# Binding a Surface of Small Residues and Scattered Charges

How does a protein grip a surface that offers few large side chains to hold? The target here, a SnoaL-like domain-containing protein from Actinomycetes, presents a helical stretch rich in alanine and glycine, bordered by loops and by charges of both signs. A binder must fit closely against those small residues while compensating the nearby polar groups for any water it displaces.

Target sequence: MALRAYMAGMDSRYPERTLDLLEPDFRFLIALPGREVTGKSREDFAAYIAGRNPVDRAHEILRHSRDGDVETVYGVVTEGGRYTGSFLSAAVISPGGLLARYQSFFTTSFELVDWARPDDRSRV

The starting design, a 77-residue minibinder: SRRRRFVRQVRRYYRQFRRALDAGDAAEAARIGEEFREFDRAAGPNLADFSEEDAAFIYNVRLEIILHMFRYARAQQ

Co-folded model of the target and the binder:
């Protein structure tokens, strides 16, 4: 699953290695609370990486599906093992197996699916 | 302050990185880049905590190093 490799790369010690999973003309939207980040190239995505806080972040995928060339995932994000929010991501996968287009949404105030450790969830 | 010390360390890493690049030593620049990424990850600052000028400097250093490491890794394939 290409989105699993993408999330593992972005959560890794060297998130810039994720650039190898992307088409050169990778087009993306990342919706965060109060703002959106967009781009139309791997270089634009490198700029997004440079602007991220370098924390111990993990994307835990709870649900996934594929319909044709589109993968979708839902999951939660932790920082240092603590729940910070939930996300929904979709990607178009090219014939070569790279991400061609990517769209994600993150929120701190809603969980679609219960996470396994309720005492790690903060009330908002 | 802690923020001022962080900016000074970023500047020190960047000077080392630029010196290696200017000498044509792409491997040394990549090694310095790895050290910087570990430092940056361990310190974990929110760019919003800095002045606009310092945040832009940190951001641009991060971006330049990220792109070099990506390009260097591809050249080794």
């Amino acid at each position: 699953m290409a989105l699993r490799a993408y999330m593992a790369g972005m959560d890794s010690r060297y998130p810039e290695r994720t650039l190898d999973l992307l088409e050169p003309d990778f087009r993306f939207l990342i919706a965060l609370p109060g703002r959106e980040v967009t781009g139309k190239s791997r270089e634009d995505f490198a700029a997004y990486i440079a602007g991220r806080n370098p924390v111990d972040r993990a994307h835990e995928i709870l649900r996934h599906s594929r319909d044709g060339d589109v993968e979708t995932v839902y999951g939660v994000v932790t920082e240092g093992g603590r729940y910070t929010g939930s996300f929904l991501s979709a990607a178009v996968i090219s014939p070569g197996g790279l991400l061609a287009r990517y769209q994600s949404f993150f929120t701190t105030s809603f969980e679609l699916v219960d996470w396994a450790r309720p005492d790690d969830r903060s009330r908002v | 302050s802690r923020r001022r010390r962080f900016v000074r360390q970023v500047r020190r890493y960047y000077r080392q990185f630029r010196r290696a690049l200017d000498a044509g030593d792409a491997a040394e620049a990549a090694r310095i880049g790895e050290e910087f990424r570990e430092f940056d990850r361990a310190a974990g600052p929110n760019l919003a905590d800095f002045s606009e000028e310092d945040a832009a400097f940190i951001y641009n250093v991060r971006l330049e190093i990220i792109l070099h490491m990506f390009r260097y890794a591809r050249a080794q394939q």

Each step compares a variant with the parent sequence, meaning the best design up to that point. All structures and binding effects described here are computed, and none has been measured in an experiment.

## 1. R62M/M69N

Does R62M/M69N weaken or strengthen association with the target? Prediction: it weakens it greatly.

In the parent sequence, Arg62 on binder helix 3 lies against target Ala50 and hydrogen-bonds to the backbone of Ala50 and Arg52. Binder Met69 only grazes target Glu16. The variant has no reliable bound structure. Methionine cannot donate arginine's hydrogen bonds, which makes R62M the likelier cause, though this pair does not separate the two mutations.

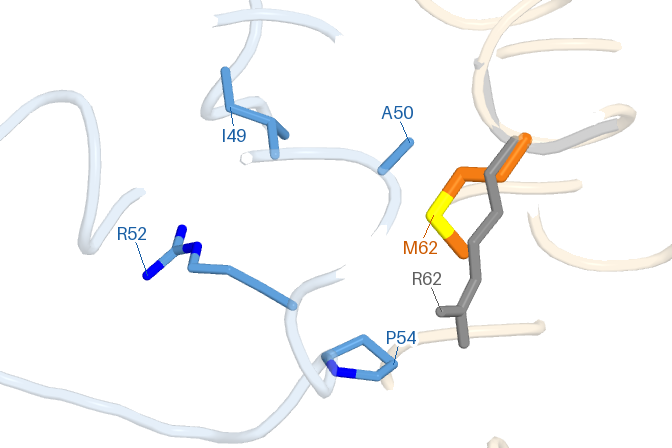
R62M overlaid on the parent's pose near target Ala50 and Arg52, with the old side chain gray, the new one orange and target residues blue. In every panel, a dashed line is a polar contact in that particular model; some don't hold up in repeat predictions, and the text doesn't count them.

## 2. R62W

How would R62W change the binder's engagement with the target? Prediction: it sharply weakens engagement.

Replacing binder Arg62 alone is enough to leave the binding mode uncertain. Tryptophan offers plenty of surface, but its rigid ring probably cannot reproduce the way arginine's flexible chain delivers several hydrogen-bond donors to the target backbone.

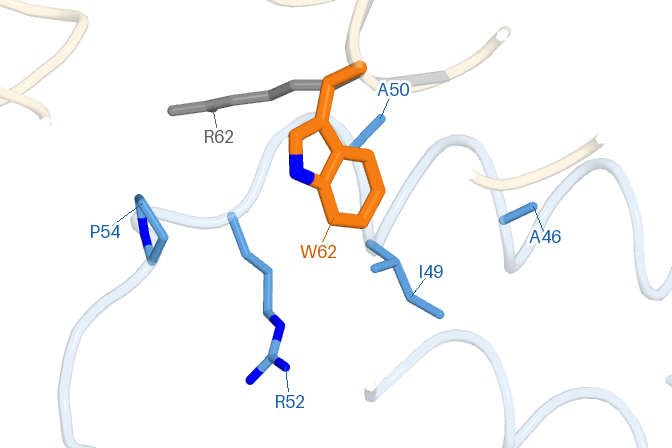
R62W overlaid on the parent's pose, beside target Ile49, Ala50 and Arg52.

## 3. R41Y/R74K

Is R41Y/R74K a stronger or a weaker binder than the parent sequence? Prediction: a stronger one.

On binder helix 2, Tyr41 rests against target Arg13, as Arg41 did. On helix 3, Lys74 keeps the salt bridge to target Asp20 and remains close to the positive target Arg42. Tyrosine may help by preserving the packing without pressing two positive charges together, but either mutation could contribute. Both are carried forward.

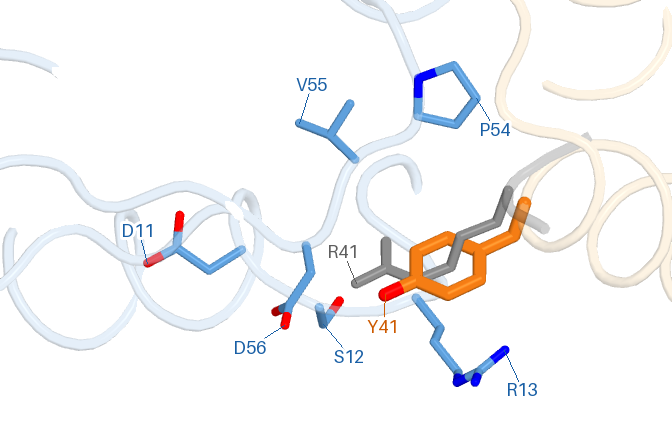
R41Y with target Arg13, Pro54 and Val55.

## 4. R62N/I66M

What is the verdict on R62N/I66M? Prediction: severely detrimental.

The variant cannot be placed on the target with confidence. Asparagine can donate hydrogen bonds, but is probably too short to reach the backbone that binder Arg62 holds. One helical turn away, methionine replaces the branched Ile66, which fits against target Glu16, Ile49 and Ala50. Its share of the damage is unknown.

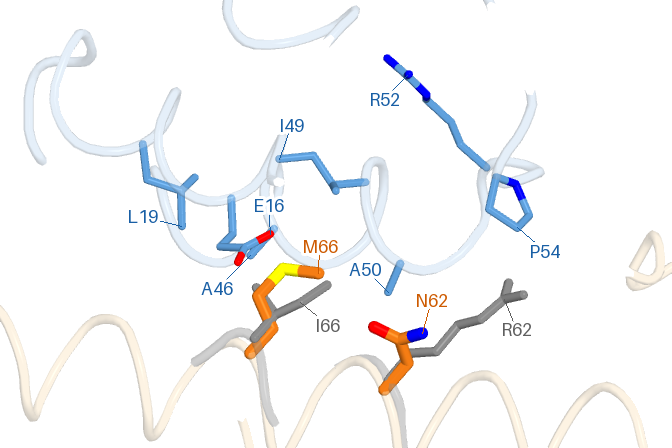
R62N and I66M among target Glu16, Ile49, Ala50 and Arg52.

## 5. P45V

Does P45V loosen or tighten the association? Prediction: it tightens it.

Binder position 45 sits in a loop, where proline and valine alike only brush target Asn53 and Pro54. The gains appear next door, as binder Asn46 and the backbone of Leu47 each form a hydrogen bond to target Asn53. Removing proline's ring may let the loop settle into a better shape. Val45 joins the parent sequence.

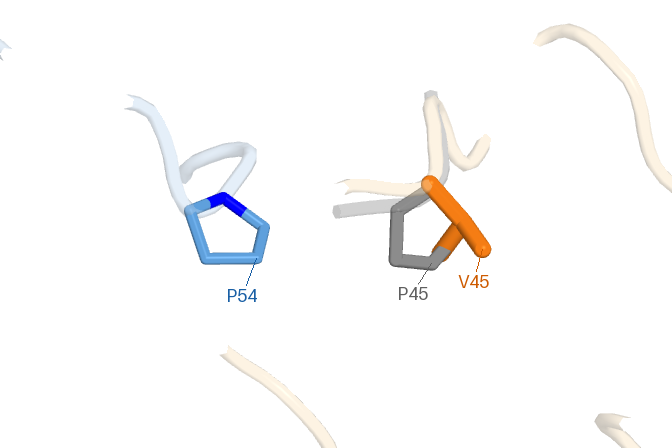
P45V beside target Pro54.

## 6. E38W

What would E38W do to engagement? Prediction: it weakens it.

Glu38 on binder helix 2 forms a salt bridge with target Arg13 and a hydrogen bond with Tyr14. Tryptophan keeps a bond to Tyr14 but trades the charge pairing for packing, and binder Tyr41 loses its own contact with Arg13. A new hydrogen bond from binder Glu34 to target Tyr14 apparently does not compensate.

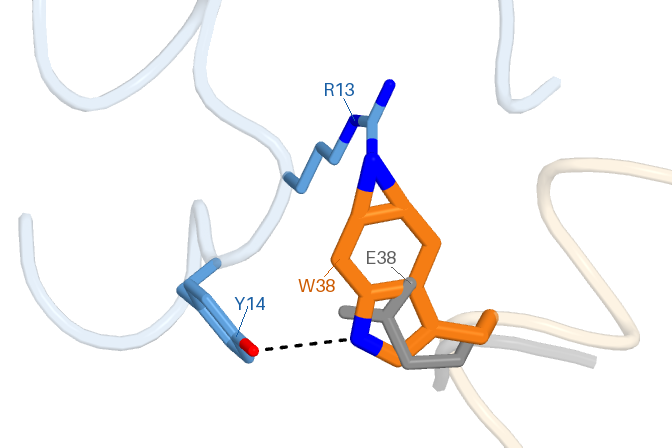
E38W with target Arg13 and Tyr14.

## 7. D40S

Which describes D40S better, a stronger binder or a weaker one? Prediction: neither, as it binds about equally well.

Aspartate and serine at this position on binder helix 2 both make only glancing contact with target Pro54. Binder Leu67 loses its packing against target Ala46, at no evident cost. The parent sequence keeps Asp40.

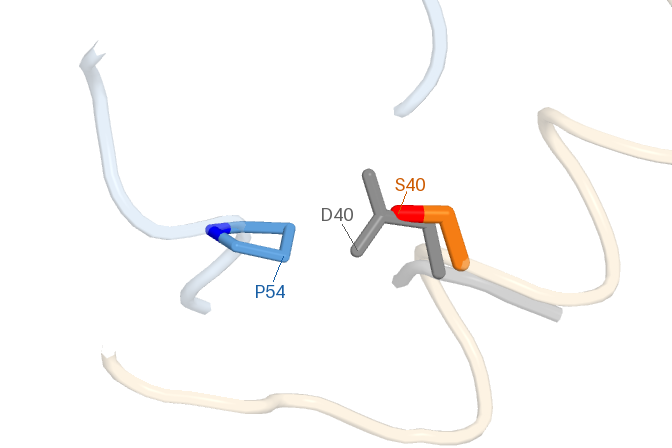
D40S near target Pro54.

## 8. F70M

How does F70M fare? Prediction: it is detrimental.

Phe70 on binder helix 3 covers target Leu19, Asp20 and Arg42. Methionine keeps Leu19 and Arg42 but exchanges Asp20 for Glu43. Packing shifts along the helix, and binder Lys74 loses its salt bridge to target Asp20. The broad, rigid ring may therefore help position its neighbors as well as bury surface.

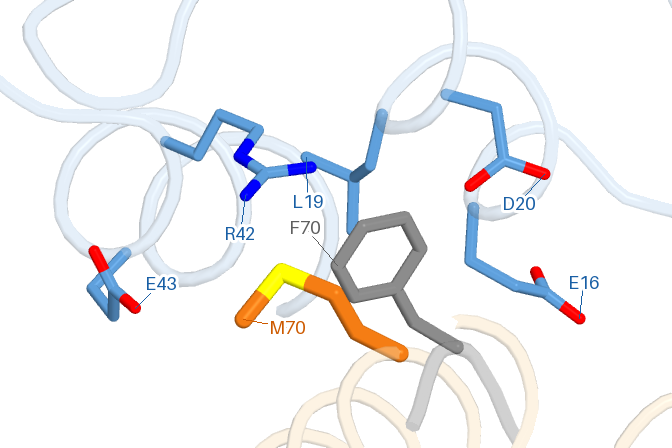
F70M among target Leu19, Asp20, Arg42 and Glu43.

## 9. K74G

Does K74G strengthen or weaken the association? Prediction: it weakens it.

Glycine removes binder Lys74's salt bridge to target Asp20 and makes no lasting contact of its own. It also removes a positive charge near target Arg42, but that relief seems too small to cover the loss. Glycine's poor helix-forming tendency may add to the cost.

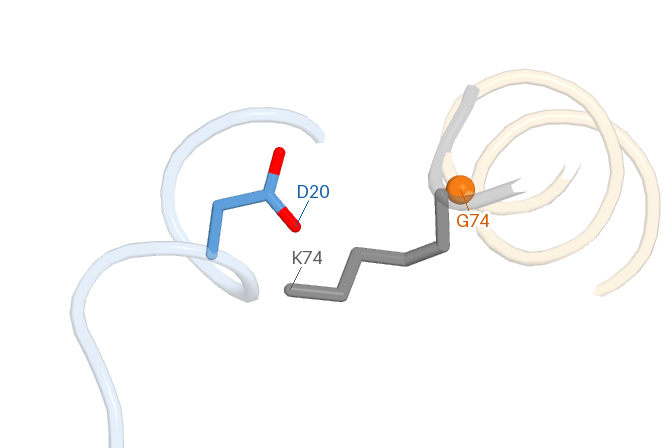
K74G beside target Asp20.

## 10. E38D

How would E38D alter engagement with the target? Prediction: it strengthens engagement.

Aspartate keeps the negative charge on a side chain one carbon shorter. Binder Asp38 retains the hydrogen bond to target Tyr14 and now packs against it too, although the salt bridge to target Arg13 is absent from this model. A shorter acid may fit more snugly, but the contacts do not fully explain the gain. Asp38 is carried forward.

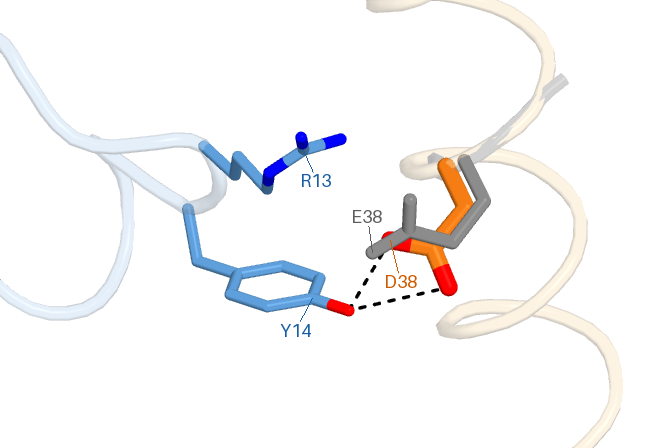
E38D with target Arg13 and Tyr14.

## 11. Y59W/M69L

Is Y59W/M69L a stronger or a weaker binder than its parent? Prediction: a stronger one.

On binder helix 3, Trp59 keeps tyrosine's hydrogen bond to the backbone of target Ala47 and its packing against Ala47 and Ala50, while giving up Gly51. Binder Leu69, like methionine, scarcely reaches target Glu16. Elsewhere, binder Leu63 loses contact with target Ala50, and Lys74 no longer sits near the like charge of target Arg42. No clear cause emerges, and neither mutation can take sole credit. Both enter the parent sequence.

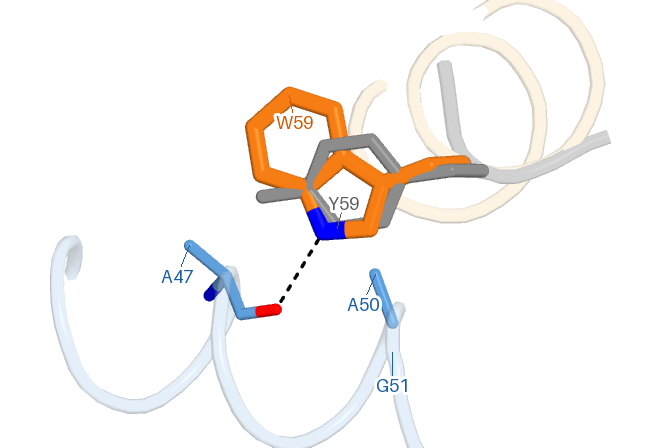
Y59W beside target Ala47, Ala50 and Gly51.

## 12. D40W/I66N

What is the verdict on D40W/I66N? Prediction: strongly detrimental.

No dependable complex emerges. Asparagine puts a polar amide where binder Ile66 meets target Glu16, Ile49 and Ala50, and burying an amide without hydrogen-bond partners is costly. That is a plausible cause, but tolerance of serine at binder position 40 does not show that a bulky tryptophan is harmless there.

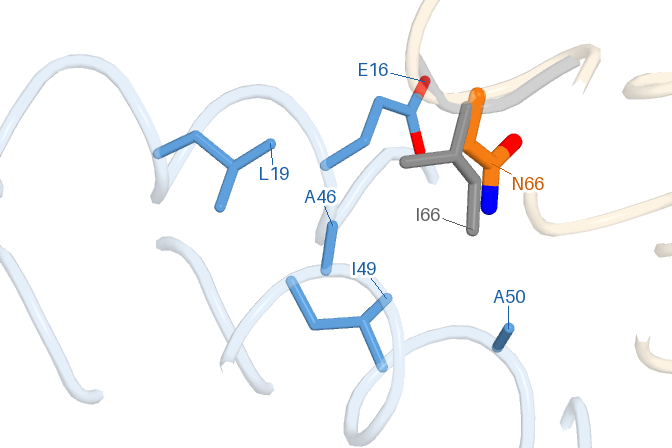
I66N among target Glu16, Ile49 and Ala50.

## 13. L63Y

Does L63Y weaken or strengthen the association? Prediction: it does neither.

Tyrosine on binder helix 3 lies against target Ala46 and Ala47, just as leucine does. These small side chains seem to leave room for a ring without offering it much more to touch. Leu63 stays.

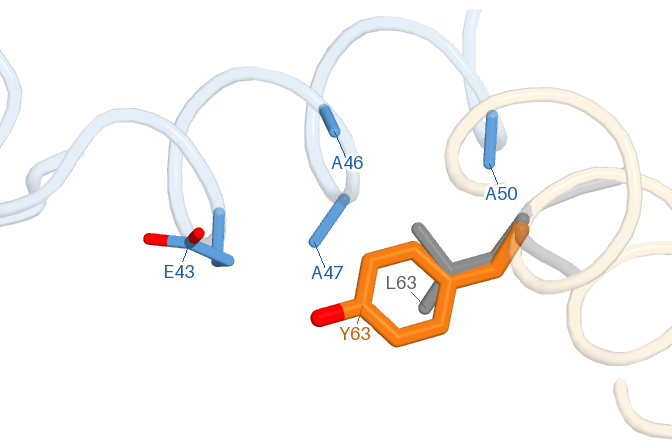
L63Y with target Ala46 and Ala47.

## 14. L47A/L63F

How would L47A/L63F affect engagement? Prediction: it weakens it.

In the binder loop, alanine keeps the backbone hydrogen bond to target Asn53 but loses Leu47's packing against target Gly51. Binder Phe63 retains leucine's contacts and adds target Glu43. Meanwhile, binder Arg62 loses both bonds to the target backbone, Asn46 stops packing against target Asn53, and Lys74 again approaches target Arg42. Since position 63 accepts tyrosine, the trimmed loop residue is a reasonable suspect, though it is not tested alone.

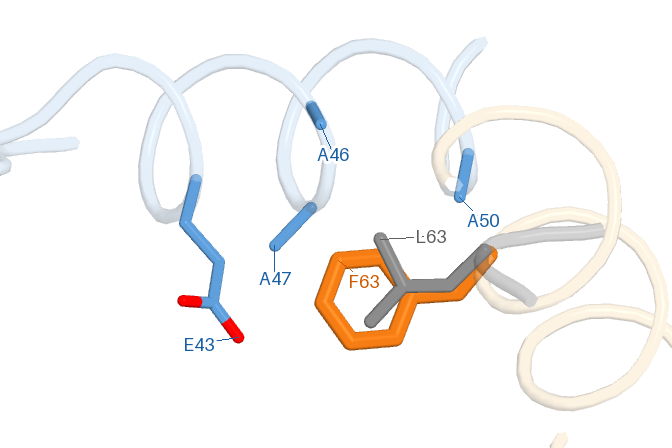
L63F near target Glu43, Ala46 and Ala47.

## 15. D40T/R62M

Does D40T/R62M make a stronger binder or a weaker one? Prediction: a weaker one.

Binder Thr40 stays at the fringe, beside target Pro54. Met62 still touches target Ala50, but arginine's backbone hydrogen bonds are gone. So are the binder loop's bonds to target Asn53 and Tyr41's contact with target Pro54. Unlike step 1, this variant retains a bound pose, and it suggests that packing alone cannot replace Arg62's polar contacts.

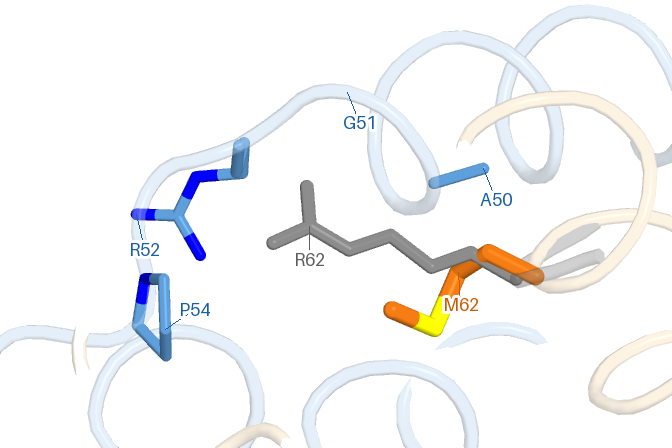
R62M beside target Ala50, Gly51, Arg52 and Pro54.

## 16. E34D

How does E34D fare? Prediction: it is neutral.

Glu34 on binder helix 2 only skims target Tyr14 and Arg17, and the shorter aspartate makes no persistent contact. Binder Tyr41 also slips away from target Pro54, with little apparent effect. The same shortening that helps at position 38 does little at this peripheral site, so Glu34 remains.

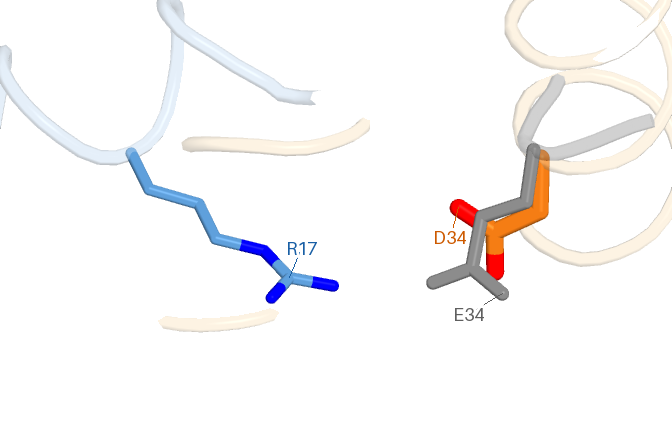
E34D near target Arg17.

## 17. A43G/W59F

Does A43G/W59F tighten or loosen the association? Prediction: it leaves it about the same.

Position 43 on binder helix 2 has no regular target partner as either residue. Binder Phe59 gives up the hydrogen bond to target Ala47 but covers Ala47, Ala50 and Gly51, while binder Leu47 loses contact with that glycine. An aromatic face may matter more here than the hydrogen bond. The parent sequence is unchanged.

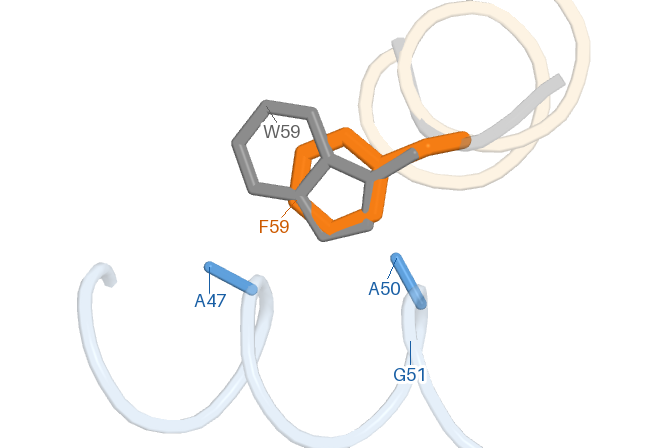
W59F with target Ala47, Ala50 and Gly51.

## 18. N46H/R62Y

What would N46H/R62Y do to engagement? Prediction: it weakens it drastically.

The pair replaces two hydrogen-bonding binder residues: Asn46, which holds target Asn53, and Arg62, which holds the backbone of target Ala50 and Arg52. The variant has no convincing bound arrangement. This fits the other replacements of Arg62, although histidine may contribute too.

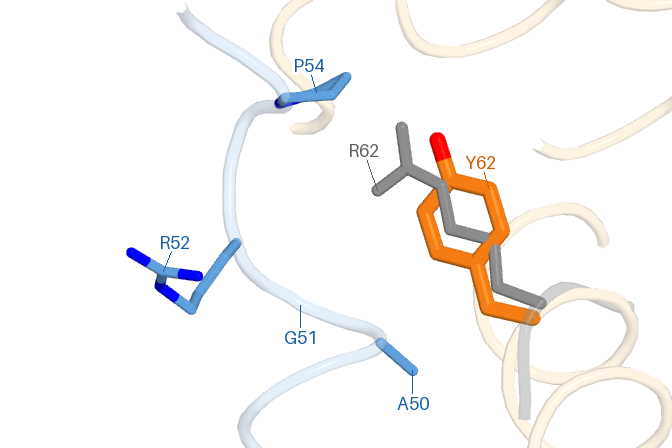
R62Y overlaid on the parent's pose, near target Ala50, Gly51 and Arg52.

## What this target wants from a binder

The best design comes from step 11. It carries E38D/R41Y/P45V/Y59W/M69L/R74K and is predicted to bind far better than the start, with a confidently modelled interface.

Its sequence: SRRRRFVRQVRRYYRQFRRALDAGDAAEAARIGEEFRDFDYAAGVNLADFSEEDAAFIWNVRLEIILHLFRYAKAQQ

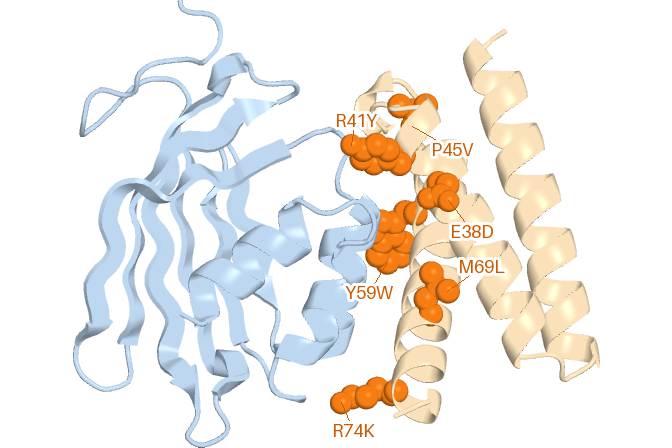
The whole complex, with the target pale blue, the binder pale orange and side chains that differ from the start as orange spheres.

The predictions favor an interface built around binder helix 3, with arginine at position 62 bonding to the backbone of target Ala50 and Arg52. Every variant lacking it fares worse. Around it, they favor an aromatic residue at 59, leucine or tyrosine at 63, and nonpolar Ile66 and Leu67 against the target's alanine-rich helix, although the case for those last two rests mainly on contacts. Further along, phenylalanine is preferred to methionine at 70, and a positive side chain at 74 pairs with target Asp20.

On binder helix 2, the models favor a short acid at 38, which in the final complex both bonds to target Tyr14 and forms a salt bridge with Arg13. Beside it, binder Arg37 pairs with target Glu16, and Tyr41 spans target Arg13, Pro54 and Val55. In the binder loop, valine is preferred to proline at 45, with Asn46 and the Leu47 backbone holding target Asn53.

The changes to avoid, by these predictions, are replacing Arg62, putting tryptophan at 38, stripping the side chain from 74 and, probably, making 66 polar or trimming Leu47. Small substitutions at peripheral binder positions 34 and 40 are expected to make little difference.